# Nanobody design against Ostreococcus TFB5

The target is TFB5 from Ostreococcus, a small subunit of the general transcription and DNA repair factor IIH.

Target sequence: MVSAVHGVMITADVPIKQYILHLNDVAPAERKFVVVDLDARRVLVQPDAVDAIHREIEAFQQSTQYVAPLASAKP

Starting nanobody (VHH): QVQLVESGGGLVQVGGSLRLSCVVSGSVSIIYVIGWYRQAPGKRREMVADIYLSGYAYYAGSVKGRFTISRDNAKKTSYLQMNNVKPEDTGVYYCRLYSSGEYWGQGTQVTVSS

Co-folded model of the target and the binder:
């Protein structure tokens, strides 16, 4: 069954999802981490890449002052 | 237009140090990854180091412990500090950036003499 595809699902807004794909595109073969590109907002990634992806997403959000809608309470 | 200009190359003695700079100019909002690559005569271009927006860096095994990559996001500049250089470090060093697209500089020559 699909359990042979070991990965972690990341769901993100379109800009963040595209950033994740860019990180994968520029990575050398040994650092590639995308298992399946599911749709505009979802991607399955290698489990050992999750921390690195989160680190880079956090840096991206701070640099653009982007705040994910789910992370902020309504004002 | 986006331009990358490398500088700081030149002649350096074995065991010496050299600092390369890559200045990014033009309309670029966020630089996700900056990398340094090198090409020796008759060889393929190879990755030396890259540094991500977070400041996290990766190095080729052949330079780990000797080279340090850094970036100054405010100045849109990356630095490659080359310490304890060896003859095999000789080559043209290129800056590569990844933003909304991929861009390369013209390269700067590094020659390690014994």
């Amino acid at each position: 069954m699909v359990s042979a595809v070991h990965g972690v699902m990341i769901t993100a807004d379109v800009p963040i999802k595209q950033y994740i794909l860019h990180l994968n595109d520029v990575a050398p073969a040994e650092r590639k981490f995308v298992v399946v590109d599911l749709d505009a907002r979802r991607v399955l990634v290698q489990p050992d890449a999750v921390d690195a992806i989160h680190r880079e997403i956090e840096a991206f959000q701070q640099s653009t002052q982007y705040v994910a809608p789910l992370a902020s309470a309504k004002p | 237009q986006v331009q990358l200009v490398e500088s700081g190359g030149g002649l350096v003695q074995v065991g010496g140090s050299l600092r390369l700079s890559c200045v990014v100019s033009g309309s670029v909002s966020i630089i996700y990854v900056i990398g340094w690559y090198r090409q020796a005569p008759g060889k393929r271009r190879e990755m030396v180091a890259d540094i991500y927006l977070s400041g996290y860096a990766y190095y080729a095994g052949s330079v780990k412990g000797r080279f340090t990559i850094s970036r100054d996001n405010a100045k849109k500049t990356s630095y490659l500090q080359m310490n304890n250089v060896k003859p095999e470090d000789t080559g043209v060093y290129y800056c590569r950036l990844y933003s909304s697209g991929e861009y390369w500089g013209q390269g700067t020559q590094v020659t390690v003499s014994s």

The site is mostly helical. One side includes target Y19, H22, L23 and V26, followed by a loop at A27 and P28 and then R31. The other runs from target R55 and E56 through A59 and F60 to T64. Numbering is sequential along each chain and follows no antibody scheme.

All structures and binding outcomes here are computed, and none has been checked by experiment. Each variant is built on, and compared with, the best design so far, called the template. Replacements are always in the nanobody.

## Y56→S

Y56→S is predicted to leave the stability of the complex about unchanged. In CDR2, Y56 lies against target R55. Serine hydrogen-bonds to that arginine instead, while the nanobody's S54 loses its own bond to it. This may be an even trade, and the template stays as it is.

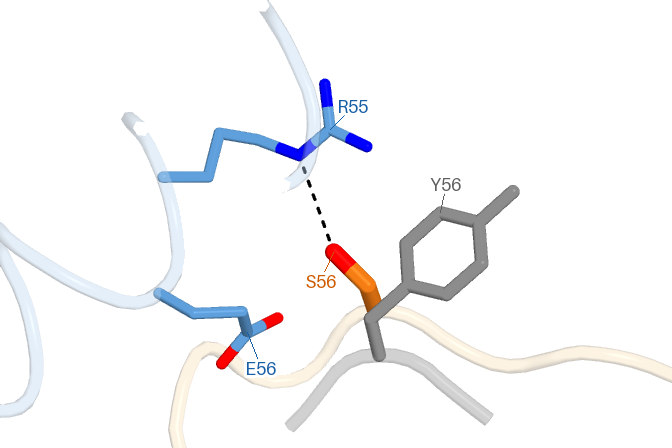
Y56→S near target R55 and E56, with the old side chain gray, the new one orange and target residues blue. These views use one predicted model apiece and draw its polar contacts as dashes; some don't hold up in repeat predictions, and the text doesn't count them.

## Y58→T

The Y58→T mutant should bind far less avidly than the template, according to the prediction. Y58, also in CDR2, rests against target R31, and with threonine the complex cannot be modelled reliably. An aromatic ring offers arginine a broad face that a short, branched side chain probably cannot supply.

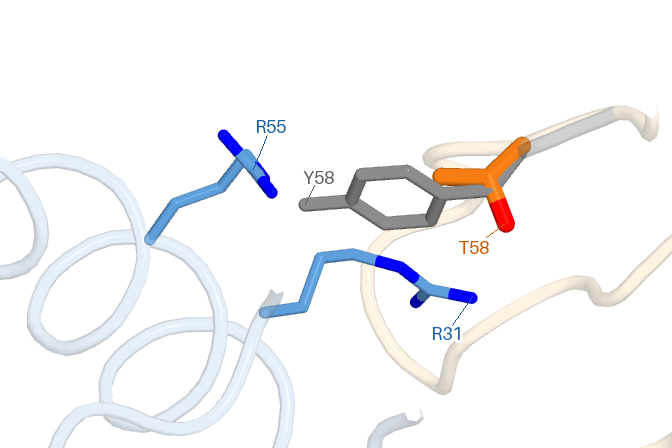
Y58→T laid onto the template's pose, with target R31 and R55.

## D50→S

Against the template, D50→S is predicted to be weaker. D50 in CDR2 forms a salt bridge with target R31, and the serine variant has no dependable placement. A neutral hydroxyl seems a poor substitute for a carboxylate opposite this positive charge.

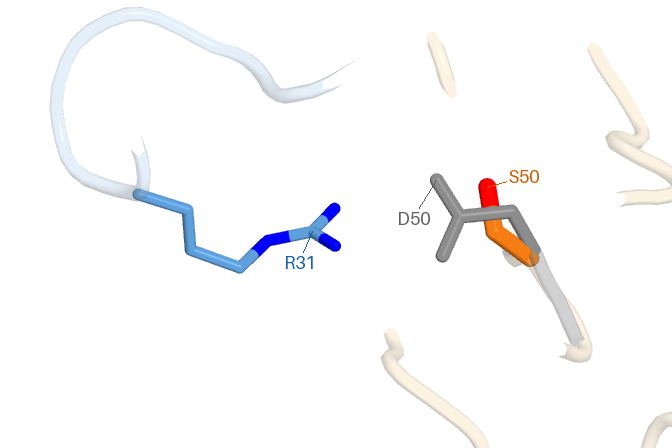
D50→S laid onto the template's pose, with target R31.

## Y58→D + R96→L

Y58→D + R96→L greatly destabilizes the modelled complex. The pair removes the ring beside target R31 and a CDR3 arginine that only grazes target V26. The resulting binding mode is uncertain. Losing Y58 could be enough, given the threonine result, but the effect of L96 cannot be separated out.

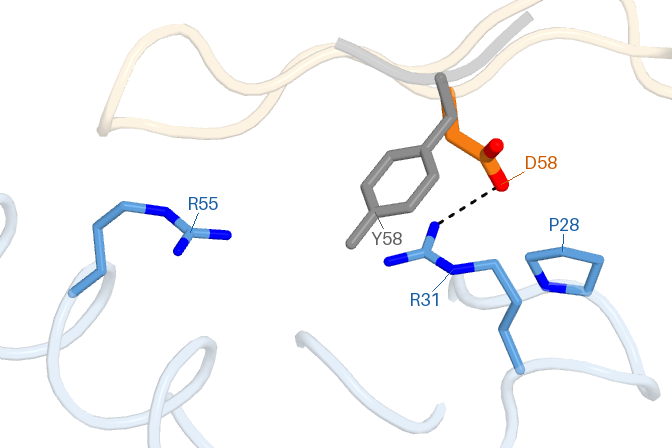
Y58→D, from the double variant, with target P28, R31 and R55.

## D50→G + Y98→D

The D50→G + Y98→D mutant is expected to bind much less avidly than the template. Glycine gives up the salt bridge to target R31, and aspartate puts a charge where Y98, in CDR3, covers the hydrophobic target V26. Either could be costly, and no trustworthy structure emerges to help tell them apart.

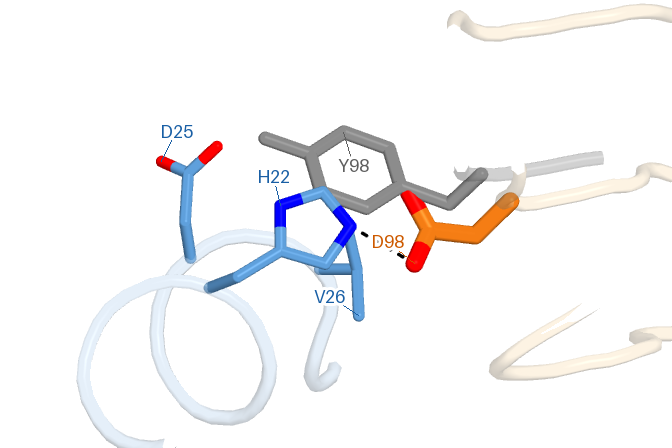
Y98→D, from the double variant, with target H22, D25 and V26.

## S54→A + Y56→H

S54→A + Y56→H is computed to be weaker than the template. S54 in CDR2 hydrogen-bonds to target R55 and E56, with a backbone bond to E56 as well, and Y56 leans on R55. The variant's position on the target is unresolved. Since position 56 tolerates serine, the missing S54 hydroxyl is the likelier cause, though histidine may contribute.

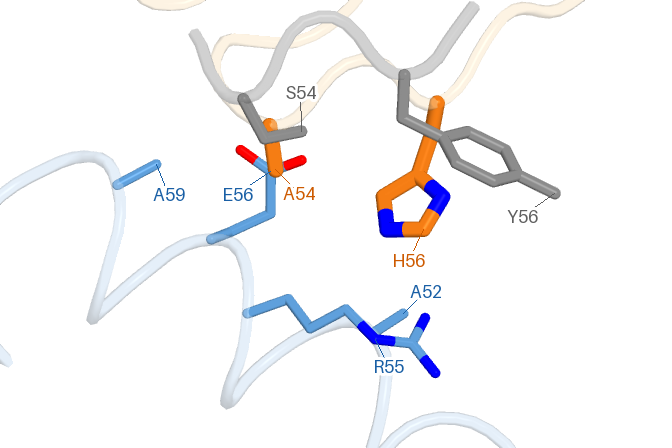
S54→A + Y56→H with target A52, R55, E56 and A59.

## Y32→F

Y32→F leaves the modelled complex about as stable as before. In CDR1, Y32 sits against target Y19, H22 and F60. Phenylalanine keeps Y19 and F60 but loses touch with H22, so the tyrosine hydroxyl appears to add little. The template is unchanged.

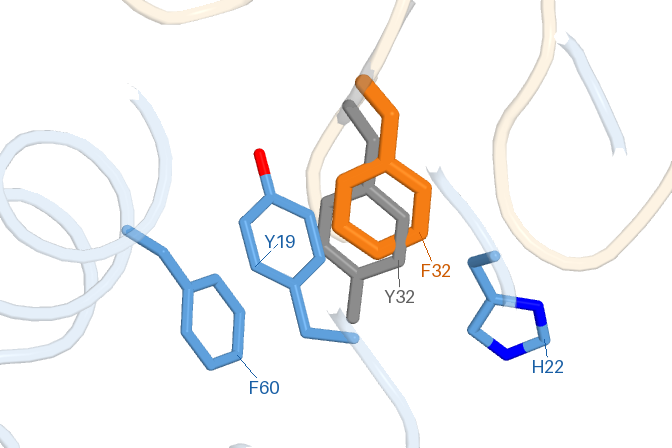
Y32→F with target Y19, H22 and F60.

## Y58→E

The Y58→E mutant is predicted to bind far less avidly than the template. Glutamate could in principle pair with target R31, yet no reliable complex forms in the model. Threonine, aspartate and glutamate at this position all accompany large losses, which suggests that the ring matters more than a complementary charge. The nanobody's D50 already supplies that charge.

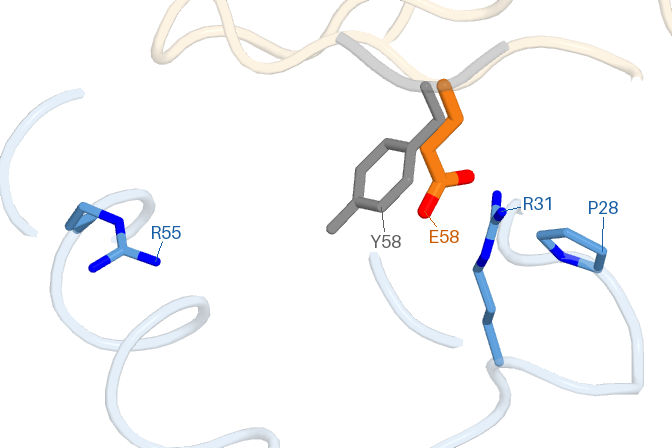
Y58→E with target P28, R31 and R55.

## Y56→F

Y56→F and the template are equivalent in predicted binding. Phenylalanine lies against target R55 just as tyrosine does. Together with the serine variant, this marks position 56 as permissive, and the template keeps Y56.

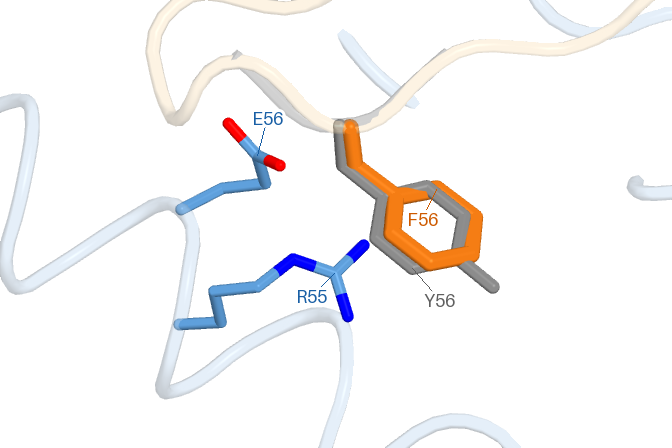
Y56→F with target R55 and E56.

## D50→Y + S54→N

D50→Y + S54→N is predicted to destabilize the complex severely. It replaces the charged partner of target R31 with a bulky ring and enlarges the serine that bonds to target R55 and E56. The model cannot place the variant with confidence. Lost charge pairing and crowding are both plausible, and neither replacement is tested alone.

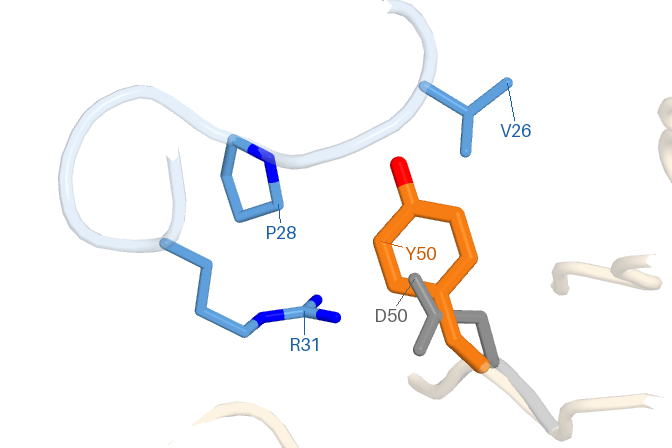
D50→Y, from the double variant, laid onto the template's pose with target V26, P28 and R31.

## S54→D

The S54→D mutant is expected to bind much less avidly than the template. The hydroxyl that bonds to target R55 and E56 becomes a carboxylate, and the binding mode is no longer well defined. Repulsion from E56 may outweigh any attraction to R55. With the alanine and asparagine variants, this suggests a need for a side chain that is both small and able to donate a hydrogen bond.

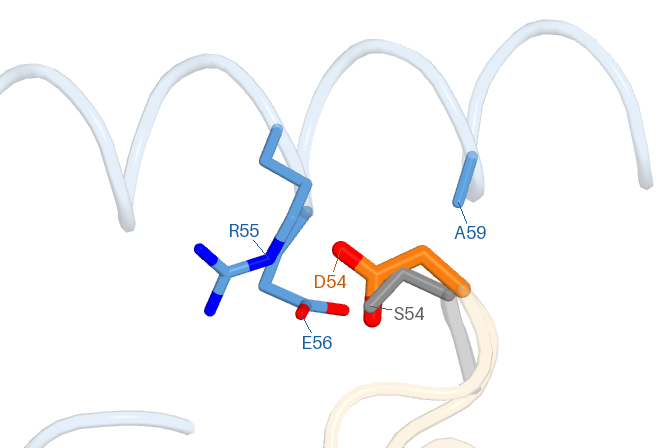
S54→D laid onto the template's pose, with target R55, E56 and A59.

## Y32→T

Against the template, Y32→T is predicted to be stronger. Threonine gives up the ring's contact with target F60, stays against Y19 and H22, and gains a hydrogen bond to H22. A hydroxyl held close to the backbone seems to suit this histidine better than either aromatic side chain does. This variant becomes the template.

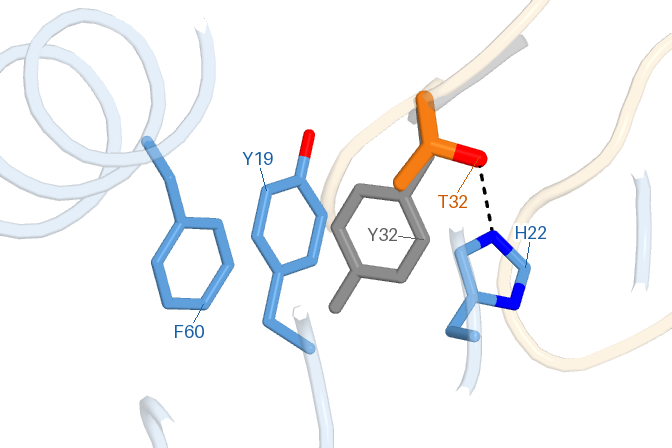
Y32→T with target Y19, H22 and F60.

## Y98→A + S99→D

Y98→A + S99→D stabilizes the modelled complex. In CDR3, alanine only brushes target V26, which the tyrosine covered. Aspartate hydrogen-bonds to target H22, which the serine hardly reached. Elsewhere, the nanobody's I30 loses contact with target T64, and T32 no longer lies against target Y19.

The gain may come from the new bond, from reduced bulk or from both. Both replacements are carried forward in the template.

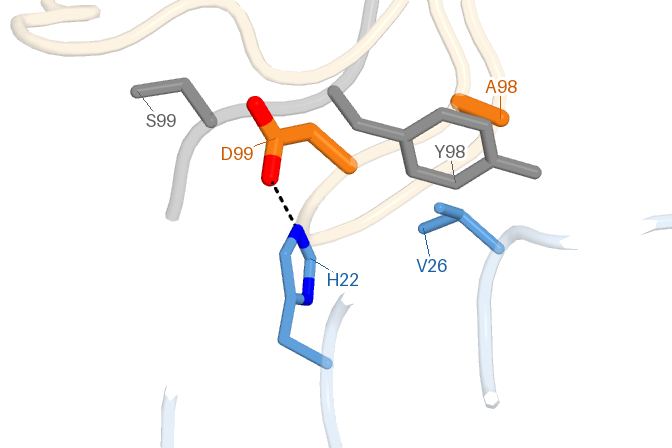
Y98→A + S99→D with target H22 and V26.

## T32→R

The T32→R mutant should bind far less avidly than the template, by the model's estimate. Arginine lies against target Y19 and H22 but loses threonine's hydrogen bond to H22. The bond from the nanobody's D99 to H22 also disappears, as does I30's contact with target F60. A long, charged side chain here apparently disturbs its neighbors, so T32 stays.

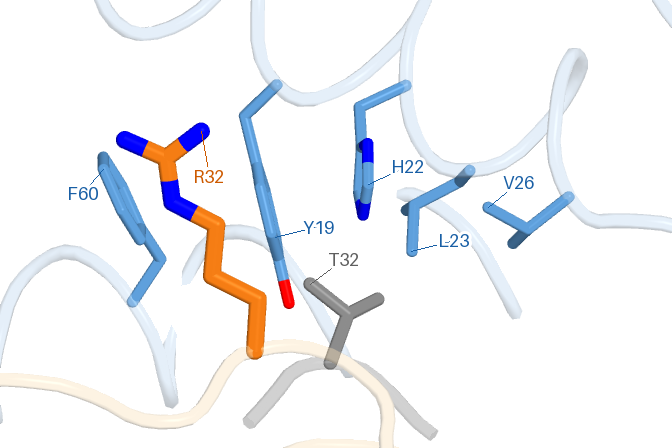
T32→R with target Y19, H22, L23, V26 and F60.

## V33→L

V33→L is computed to be stronger than the template. Both side chains contact target V26 from CDR1, and with leucine the neighboring T32 meets V26 too. Hydrogen bonds from S54 to target R55 and from D99 to target H22 are lost. Better nonpolar coverage of V26 plausibly outweighs them, and L33 joins the template.

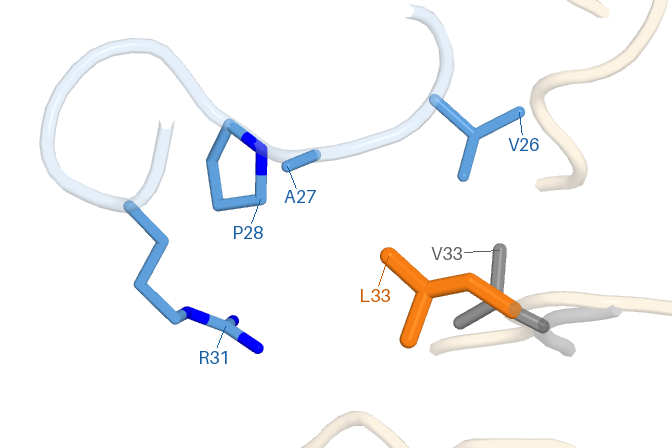
V33→L with target V26, A27, P28 and R31.

## L53→F

L53→F is predicted to destabilize the complex. L53 in CDR2 sits on target A59 and F60. Phenylalanine keeps both and reaches target S63, while the nanobody's Y52 gains packing against target R31. These added contacts do not explain the loss. The template retains leucine.

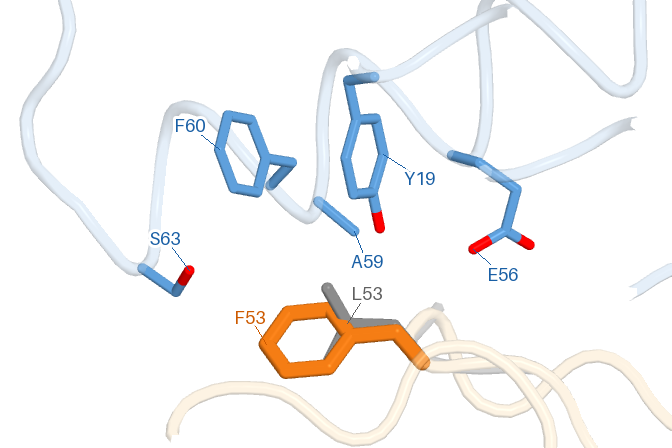
L53→F with target Y19, E56, A59, F60 and S63.

## The resulting design

The best design carries Y32→T + V33→L + Y98→A + S99→D. Its predicted binding is far better than that of the starting nanobody, and its interface is modelled with confidence.

Final sequence: QVQLVESGGGLVQVGGSLRLSCVVSGSVSIITLIGWYRQAPGKRREMVADIYLSGYAYYAGSVKGRFTISRDNAKKTSYLQMNNVKPEDTGVYYCRLADSGEYWGQGTQVTVSS

In this model, T32 hydrogen-bonds to target Y19 and H22, and T32, L33 and A98 all lie against target V26. CDR2 keeps its original sequence.

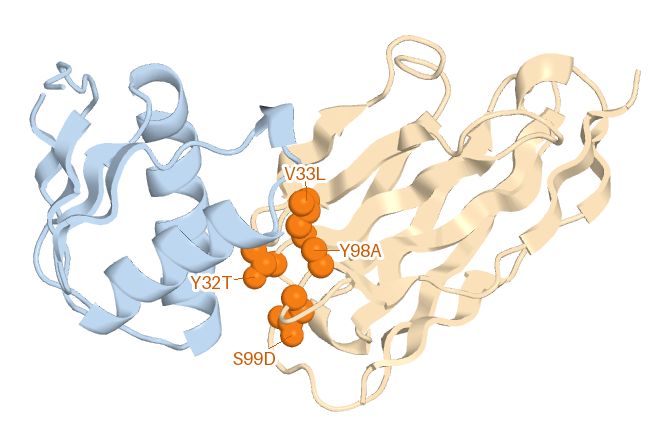
The final complex, with the target pale blue, the nanobody pale orange and side chains that differ from the start as orange spheres.

## What this target wants from a binder

The predictions favor keeping CDR2 as the anchor. Target R31 is best served by a carboxylate at nanobody position 50 and an aromatic ring at 58, with Y52 adding a hydrogen bond and contacting target L23 and E56. Position 54 favors serine against target R55 and E56, and 53 favors leucine over phenylalanine on target A59 and F60. Position 56 accepts tyrosine, phenylalanine or serine.

On the other side, the models favor a short polar threonine at 32 beside target Y19 and H22, and leucine at 33 on target V26. I30, never varied, contacts target F60. A98 and D99 are favored as a pair, although D99's bond to H22 is absent from the final model.

The predictions argue against neutralizing D50, trading the Y58 ring for a small or acidic side chain, placing an acid at 54, or putting arginine at 32.